A proline in a loop of the curli assembly protein CsgC, from Cupriavidus, sits at the heart of the site studied here, with glutamines and aromatic side chains nearby. CsgC is the target, and the binder is a nanobody (VHH).

Target sequence: MQADINLQAWLESHAGNGMTTIVAYVSAARETDLQYDIRLRNSGQGSSSAVAQSGMVHVGQNQPSQVSTMTVTPVRGGKCEVGLTLREGNAVVGQYTLDCSAK

Starting nanobody: QVQLQESGGGLVQPGGSLRLSCAASGGFIRTVQMSWVRQAPGEGREWVSSIMYKPDITFYADSVKGRFTIARDNVKNTLYLLMDSLKSDDTAVYYCAKPAVNPPSGWRNHWGQGTQVTVSS

Computed backbone of the complex, before any changes:
Amino acid sequence: MQADINLQAWLESHAGNGMTTIVAYVSAARETDLQYDIRLRNSGQGSSSAVAQSGMVHVGQNQPSQVSTMTVTPVRGGKCEVGLTLREGNAVVGQYTLDCSAK
Amino acid sequence: QVQLQESGGGLVQPGGSLRLSCAASGGFIRTVQMSWVRQAPGEGREWVSSIMYKPDITFYADSVKGRFTIARDNVKNTLYLLMDSLKSDDTAVYYCAKPAVNPPSGWRNHWGQGTQVTVSS
Repeated sequence: MQADINLQAWLESHAGNGMTTIVAYVSAARETDLQYDIRLRNSGQGSSSAVAQSGMVHVGQNQPSQVSTMTVTPVRGGKCEVGLTLREGNAVVGQYTLDCSAK
Repeated sequence: QVQLQESGGGLVQPGGSLRLSCAASGGFIRTVQMSWVRQAPGEGREWVSSIMYKPDITFYADSVKGRFTIARDNVKNTLYLLMDSLKSDDTAVYYCAKPAVNPPSGWRNHWGQGTQVTVSS
């Protein structure tokens, strides 16, 4: 029987020293190795910035796994989004848009 | 090469407490997520708890929330698991785990040898 991967993805934010640290986590119902592509876009008041990262993460069964850590300067009233694509081999198994806006 | 040594297991009565330690050498644990995983006889490995890095956010399996506490001492390069209110279902070999950094053996955790915890009346 093929186990359901049951992926979850979320962000945690931590403010300090005038910066915000955005950490992306994933979990899965079965142990797997994932390829990730993650992009943060932070925009507001006529400016924008982006961070892009890719790599591999090993995810233990039901074990929260840290994918990426990104640090941004907060833009009050602005928009911050994280796009995350997860692949098992070449198959996309998860695709997420996650809010990292300060408000 | 990183070496992990668990200790602090033993025989304890239900309701008792233990503190497990995982001493790391050959590499720092402050820059990676660290985990405790346990395995009871005849069963698969069960994730127990993890502590992340920068910041040190902790996660617990539902079966241990409120009873177990994971901690990391970056000066001693040692991971801890404080276990309170122990139950017979907690009987297992406990392993600490460190993520492998692009190793020849593939993308998997680095394991210690384990420490036995036995909870019996």

All structures and outcomes below are computed predictions, and none has been tested by experiment. Residues are numbered sequentially along each chain, not by an antibody scheme. Every mutation is in the binder, and each mutant is made from and compared with the incumbent, the best design so far.

Q: Is F59L tolerated without loss of predicted affinity?

A: No, predicted affinity is lost. In CDR2, F59 rests against the target's W10, Y25 and P64, whereas the leucine mutant cannot be placed reliably on the target. A flat ring probably suits this patch of aromatics and proline better than a branched aliphatic chain does.

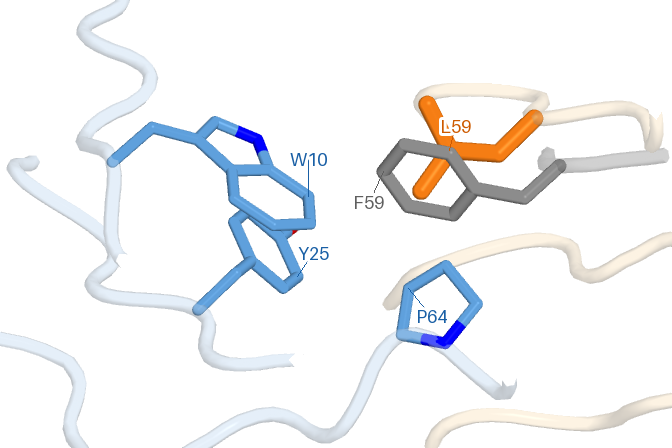
F59L is shown with the old side chain in gray, the new one in orange, and target residues W10, Y25 and P64 in blue. Dashes in these pictures mark polar contacts in a single prediction; the text follows the consensus of the predictions, so the two can differ.

Q: Does P55A strengthen or weaken the modelled complex?

A: It weakens the modelled complex greatly. P55 in CDR2 lies against the target's H14, and with alanine no dependable binding geometry emerges. Proline both offers a packing surface and restricts the backbone, so the mutation may cost loop shape as well as contact.

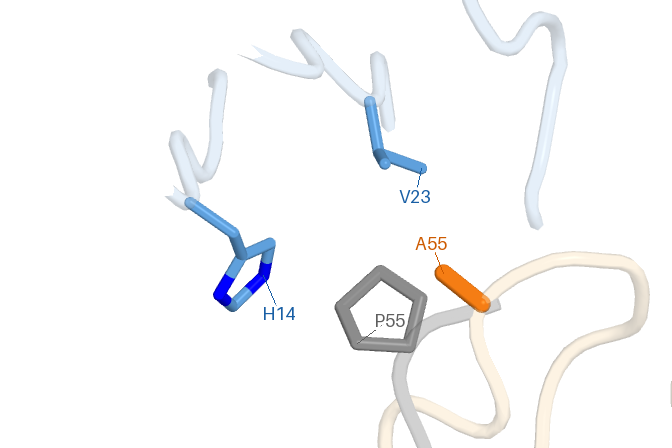
P55A is shown with target residues H14 and V23.

Q: What does Q33V do to the binder's predicted affinity?

A: It lowers predicted affinity. Q33 in CDR1 hydrogen-bonds to the backbone of the target's P64 and Q66. Valine's side chain cannot make such bonds, a likely cause, although the mutant's placement is too uncertain to confirm it.

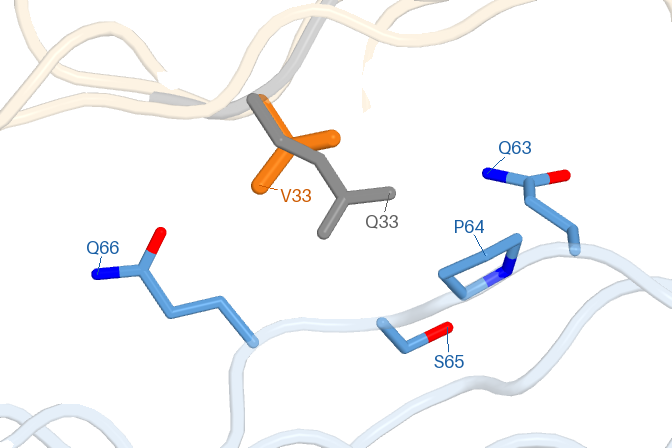
Q33V appears beside target residues Q63, P64, S65 and Q66.

Q: Is P99S tolerated without loss of computed affinity?

A: Yes, computed affinity even improves, and this mutant becomes the incumbent. P99 in CDR3 has no steady contact with the target, and serine only grazes the target's Q63. The gains lie elsewhere: the binder's framework R45 forms a salt bridge with target E31, and its N102 hydrogen-bonds to target Y36. Replacing proline with a small, neutral residue may let CDR3 settle into a better fit.

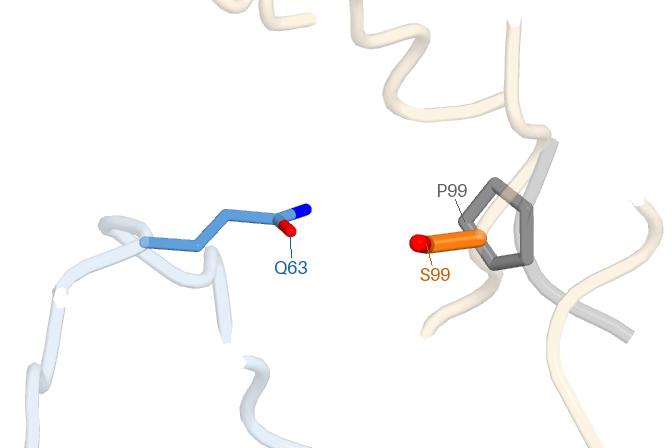
P99S is shown with target residue Q63.

Q: Does S35N strengthen or weaken the predicted complex?

A: It strengthens the predicted complex greatly, and N35 joins S99 in the incumbent. S35 in CDR1 already hydrogen-bonds to the target's Q63; asparagine keeps a bond and also packs against that residue. In CDR3, A100 gains a backbone-to-backbone hydrogen bond with target H58, V101 meets target V57, and W107 meets target H58. The slightly longer amide seems to fit Q63 more closely, which may help seat CDR3.

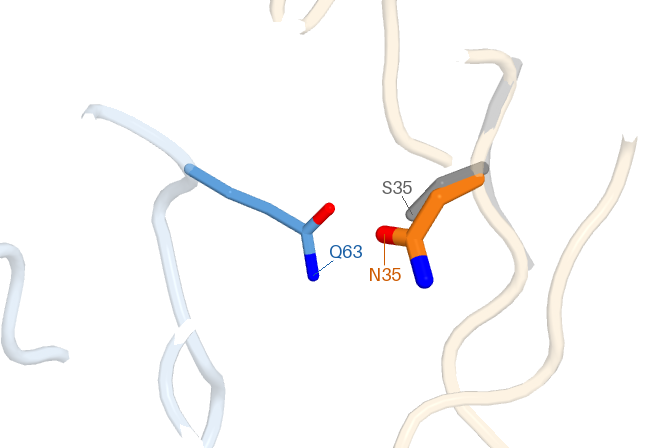
S35N appears beside target residue Q63.

Q: What does M52R do to the binder's computed affinity?

A: It lowers computed affinity sharply. M52 in CDR2 nestles among the target's Y25, P64 and Q66, and the arginine mutant has no trustworthy docked arrangement. A long, charged side chain is probably a poor match for the tyrosine and proline surfaces that methionine covers.

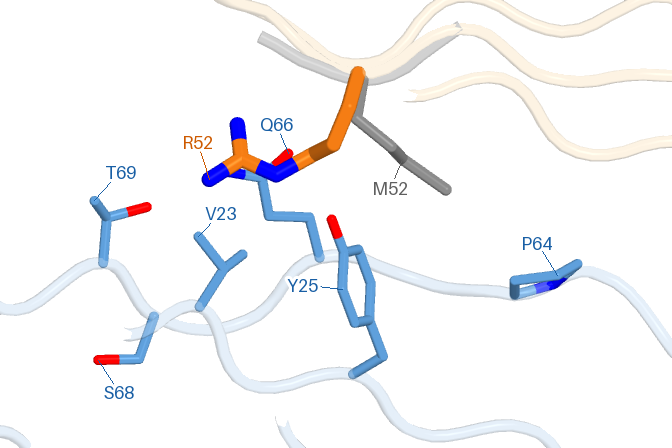
M52R is laid onto the earlier design's pose, with target residues V23, Y25, P64, Q66, S68 and T69.

Q: Is A100V tolerated without loss of predicted affinity?

A: No, predicted affinity falls. A100 in CDR3 shares a backbone hydrogen bond with the target's H58, while valine only brushes target M56, V57 and H58. Packing is also lost between binder I57 and target H14, binder F59 and target Y25, and binder V101 and target V57. The branched side chain may hold the backbones apart and shift the whole binder.

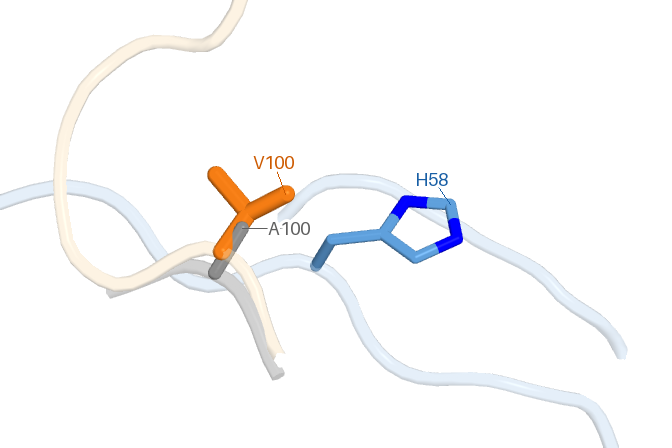
A100V is shown with target residue H58.

Q: Does S99D strengthen or weaken the modelled complex?

A: It weakens the modelled complex severely. Serine at this CDR3 position makes only glancing contact with target Q63, and aspartate does little more with target H58 and Q63. However, binder V101 loses its packing on target V57, and binder N102 its hydrogen bond to target Y36. A negative charge here plausibly disturbs the loop, so a residue can matter with hardly any contact of its own.

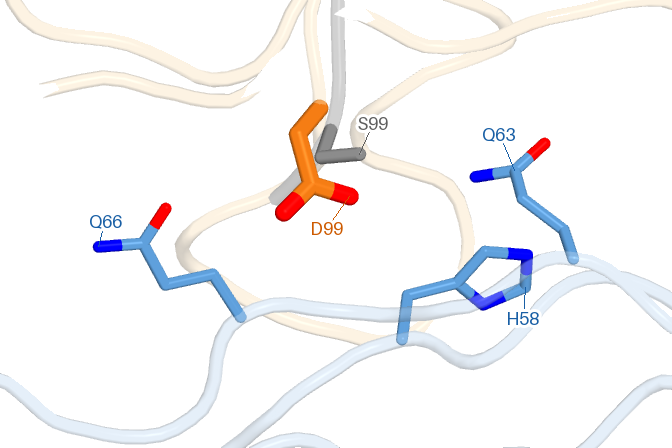
S99D appears with target residues H58, Q63 and Q66.

Q: What does Q33L do to the binder's expected affinity?

A: It lowers expected affinity steeply. Leucine is close to glutamine in size but lacks the amide that bonds to the backbone of target P64 and Q66, and the mutant finds no convincing position. Together with Q33V, this suggests that nonpolar bulk cannot replace those bonds.

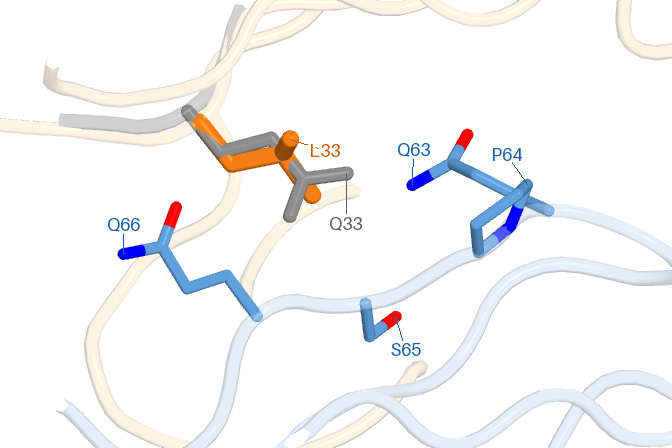
Q33L is laid onto the earlier design's pose, with target residues Q63, P64, S65 and Q66.

Q: Is Y53M tolerated without loss of computed affinity?

A: No, computed affinity drops. At this CDR2 position, tyrosine and methionine both pack against the target's Q66 and hydrogen-bond to it through their own backbone. The contacts therefore do not explain the loss.

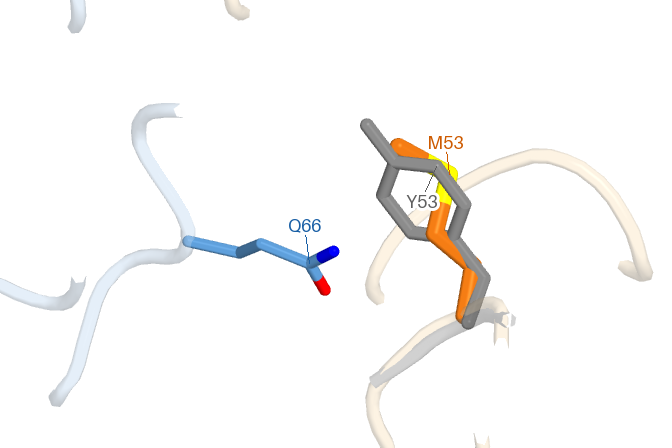
Y53M is shown with target residue Q66.

Q: Does I57T strengthen or weaken the predicted complex?

A: It strengthens the predicted complex, and T57 is carried forward with N35 and S99. Before the mutation, I57 in CDR2 leans on the target's H14; threonine only skims target E12, H14 and Y25. Lighter contact does not itself explain a gain, though a smaller, polar side chain may sit more comfortably beside glutamate and histidine.

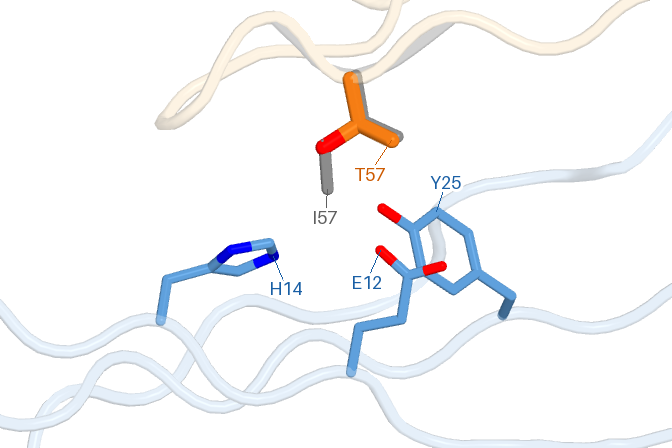
I57T appears with target residues E12, H14 and Y25.

Q: What does M52Y do to the binder's predicted affinity?

A: It lowers predicted affinity by a wide margin. Methionine's fit against target Y25, P64 and Q66 gives way to a complex that cannot be modelled with confidence. Tyrosine is uncharged, so charge is not the only hazard here; like arginine, it may simply be too large.

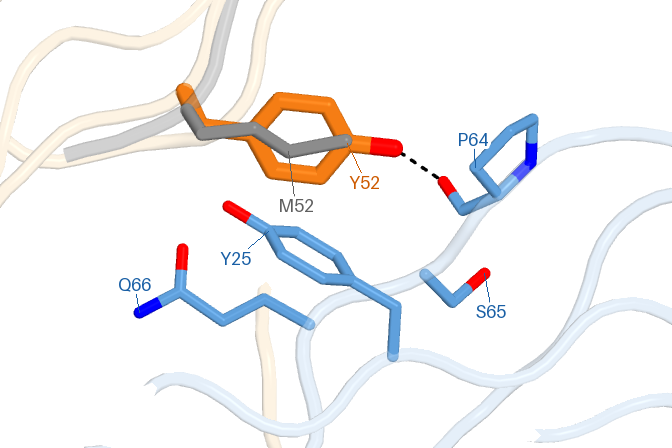
M52Y is shown with target residues Y25, P64, S65 and Q66.

Q: Is N102V tolerated without loss of expected affinity?

A: No, expected affinity is lost. N102 in CDR3 hydrogen-bonds to the target's Y36 and uses both its backbone and its side chain to bond to the backbone of target M56. Valine instead lies against target H58, and binder A100 loses its backbone bond to that histidine. The amide appears to help fasten CDR3 along this target strand.

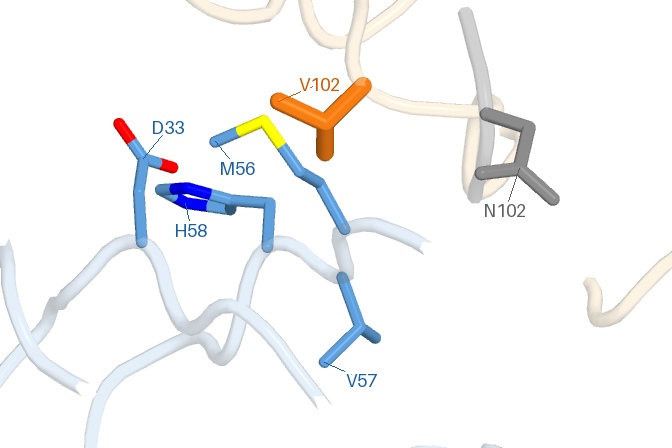
N102V is shown with the old binder laid onto the new pose, beside target residues D33, M56, V57 and H58.

Q: Does M52T strengthen or weaken the modelled complex?

A: It weakens the modelled complex. Threonine keeps methionine's contact with the target's Q66 but no longer packs against Y25 or P64, probably because it is too short. Taken with arginine and tyrosine, this points to a space suited to a slender, flexible, nonpolar side chain.

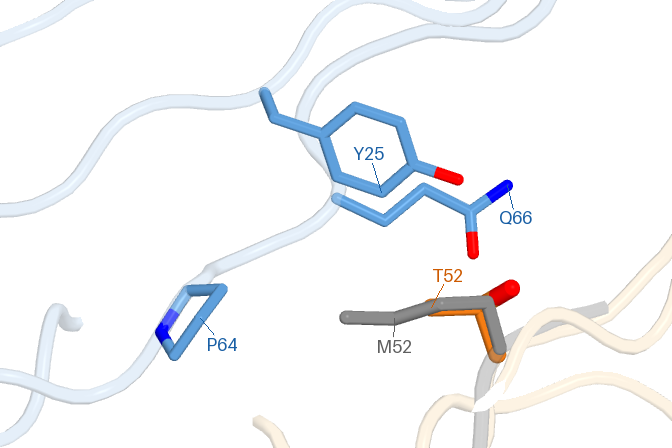
M52T appears with target residues Y25, P64 and Q66.

Q: What does N35F do to the binder's computed affinity?

A: It lowers computed affinity greatly. Phenylalanine still presses on the target's Q63 but cannot supply asparagine's hydrogen bond. Binder Q33 also loses its bond to the backbone of target P64, and binder A100 its bond to target H58. Serine, asparagine and phenylalanine together suggest that this position needs both polarity and moderate size.

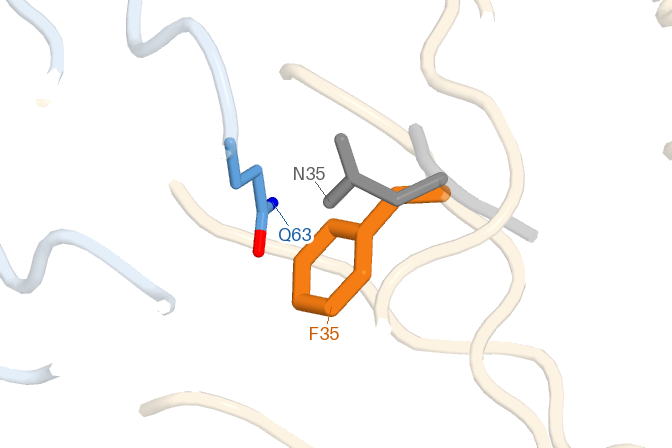
N35F is shown with target residue Q63.

Q: Is Y53F tolerated without loss of predicted affinity?

A: Yes, predicted affinity is about unchanged, and the incumbent keeps Y53. Phenylalanine preserves both the backbone hydrogen bond and the packing with target Q66. The hydroxyl thus seems dispensable, while the comparison with methionine suggests that the ring is useful.

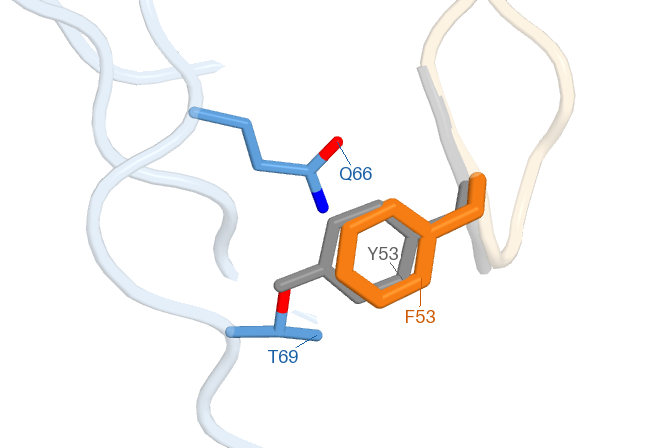
Y53F appears beside target residues Q66 and T69.

Q: Does Q33H strengthen or weaken the predicted complex?

A: It weakens the predicted complex greatly. Glutamine's bonds to the backbone of target P64 and Q66 have no clear replacement, since the mutant's position is unresolved. Histidine can form hydrogen bonds, yet it falls short as valine and leucine do, so the reach and geometry of glutamine's amide probably matter beyond polarity alone.

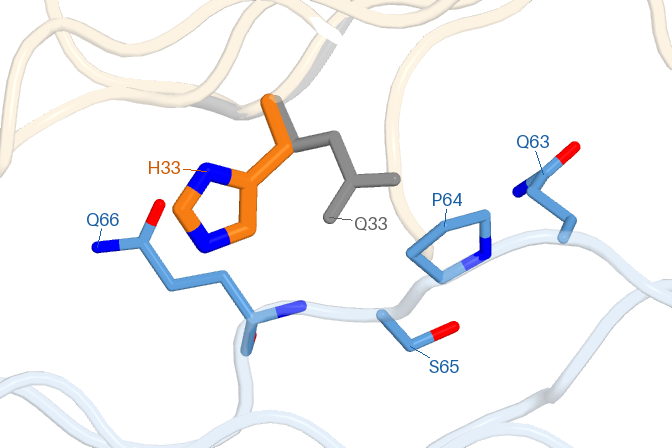
Q33H is laid onto the earlier design's pose, with target residues Q63, P64, S65 and Q66.

The best design of the series carries S35N, I57T and P99S. It ranks far above the starting nanobody in the predictions, and its interface is modelled with confidence.

Final nanobody: QVQLQESGGGLVQPGGSLRLSCAASGGFIRTVQMNWVRQAPGEGREWVSSIMYKPDTTFYADSVKGRFTIARDNVKNTLYLLMDSLKSDDTAVYYCAKSAVNPPSGWRNHWGQGTQVTVSS

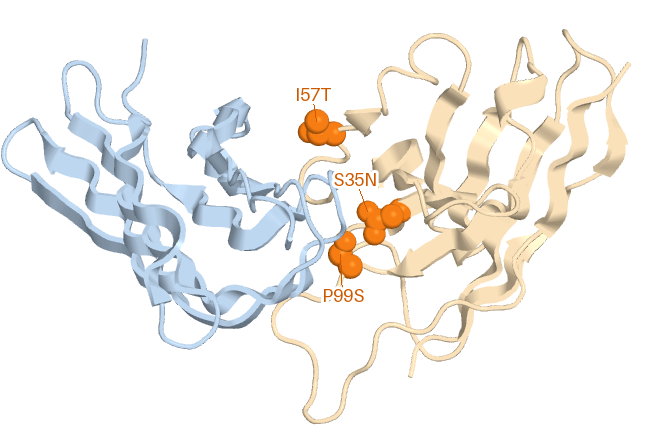
The whole final complex is shown with the target in pale blue, the binder in pale orange, and the side chains that differ from the start as orange spheres.

Along the target's stretch from Q63 to Q66, the predictions favor precisely sized amides in CDR1: glutamine at binder position 33 to bond with the backbone, and asparagine at 35 to meet Q63. Around these they favor nonpolar packing from CDR2, with methionine at 52 against target Y25, P64 and Q66, an aromatic ring at 53 against Q66, proline at 55 against H14, and phenylalanine at 59 against W10, Y25 and P64. In the binder's framework, W47 covers target N62, Q63 and P64, and R45 pairs with target E31, though no mutant probes either.

Along the target strand from M56 to H58, the predictions favor a CDR3 that lies close enough for backbone hydrogen bonds. In the best design, that means a small alanine at 100, V101 packed against target Y36 and V57, and asparagine at 102 bonded to target Y36 and M56. Small, neutral, polar residues do best among those tried at binder positions 57 and 99, despite making little contact.

The changes to avoid in the binder, according to the predictions, are replacing the amides at 33, 35 or 102, removing the rings at 53, 55 or 59, putting a bulky, charged or short side chain at 52, adding branched bulk at 100, and placing proline or aspartate at 99.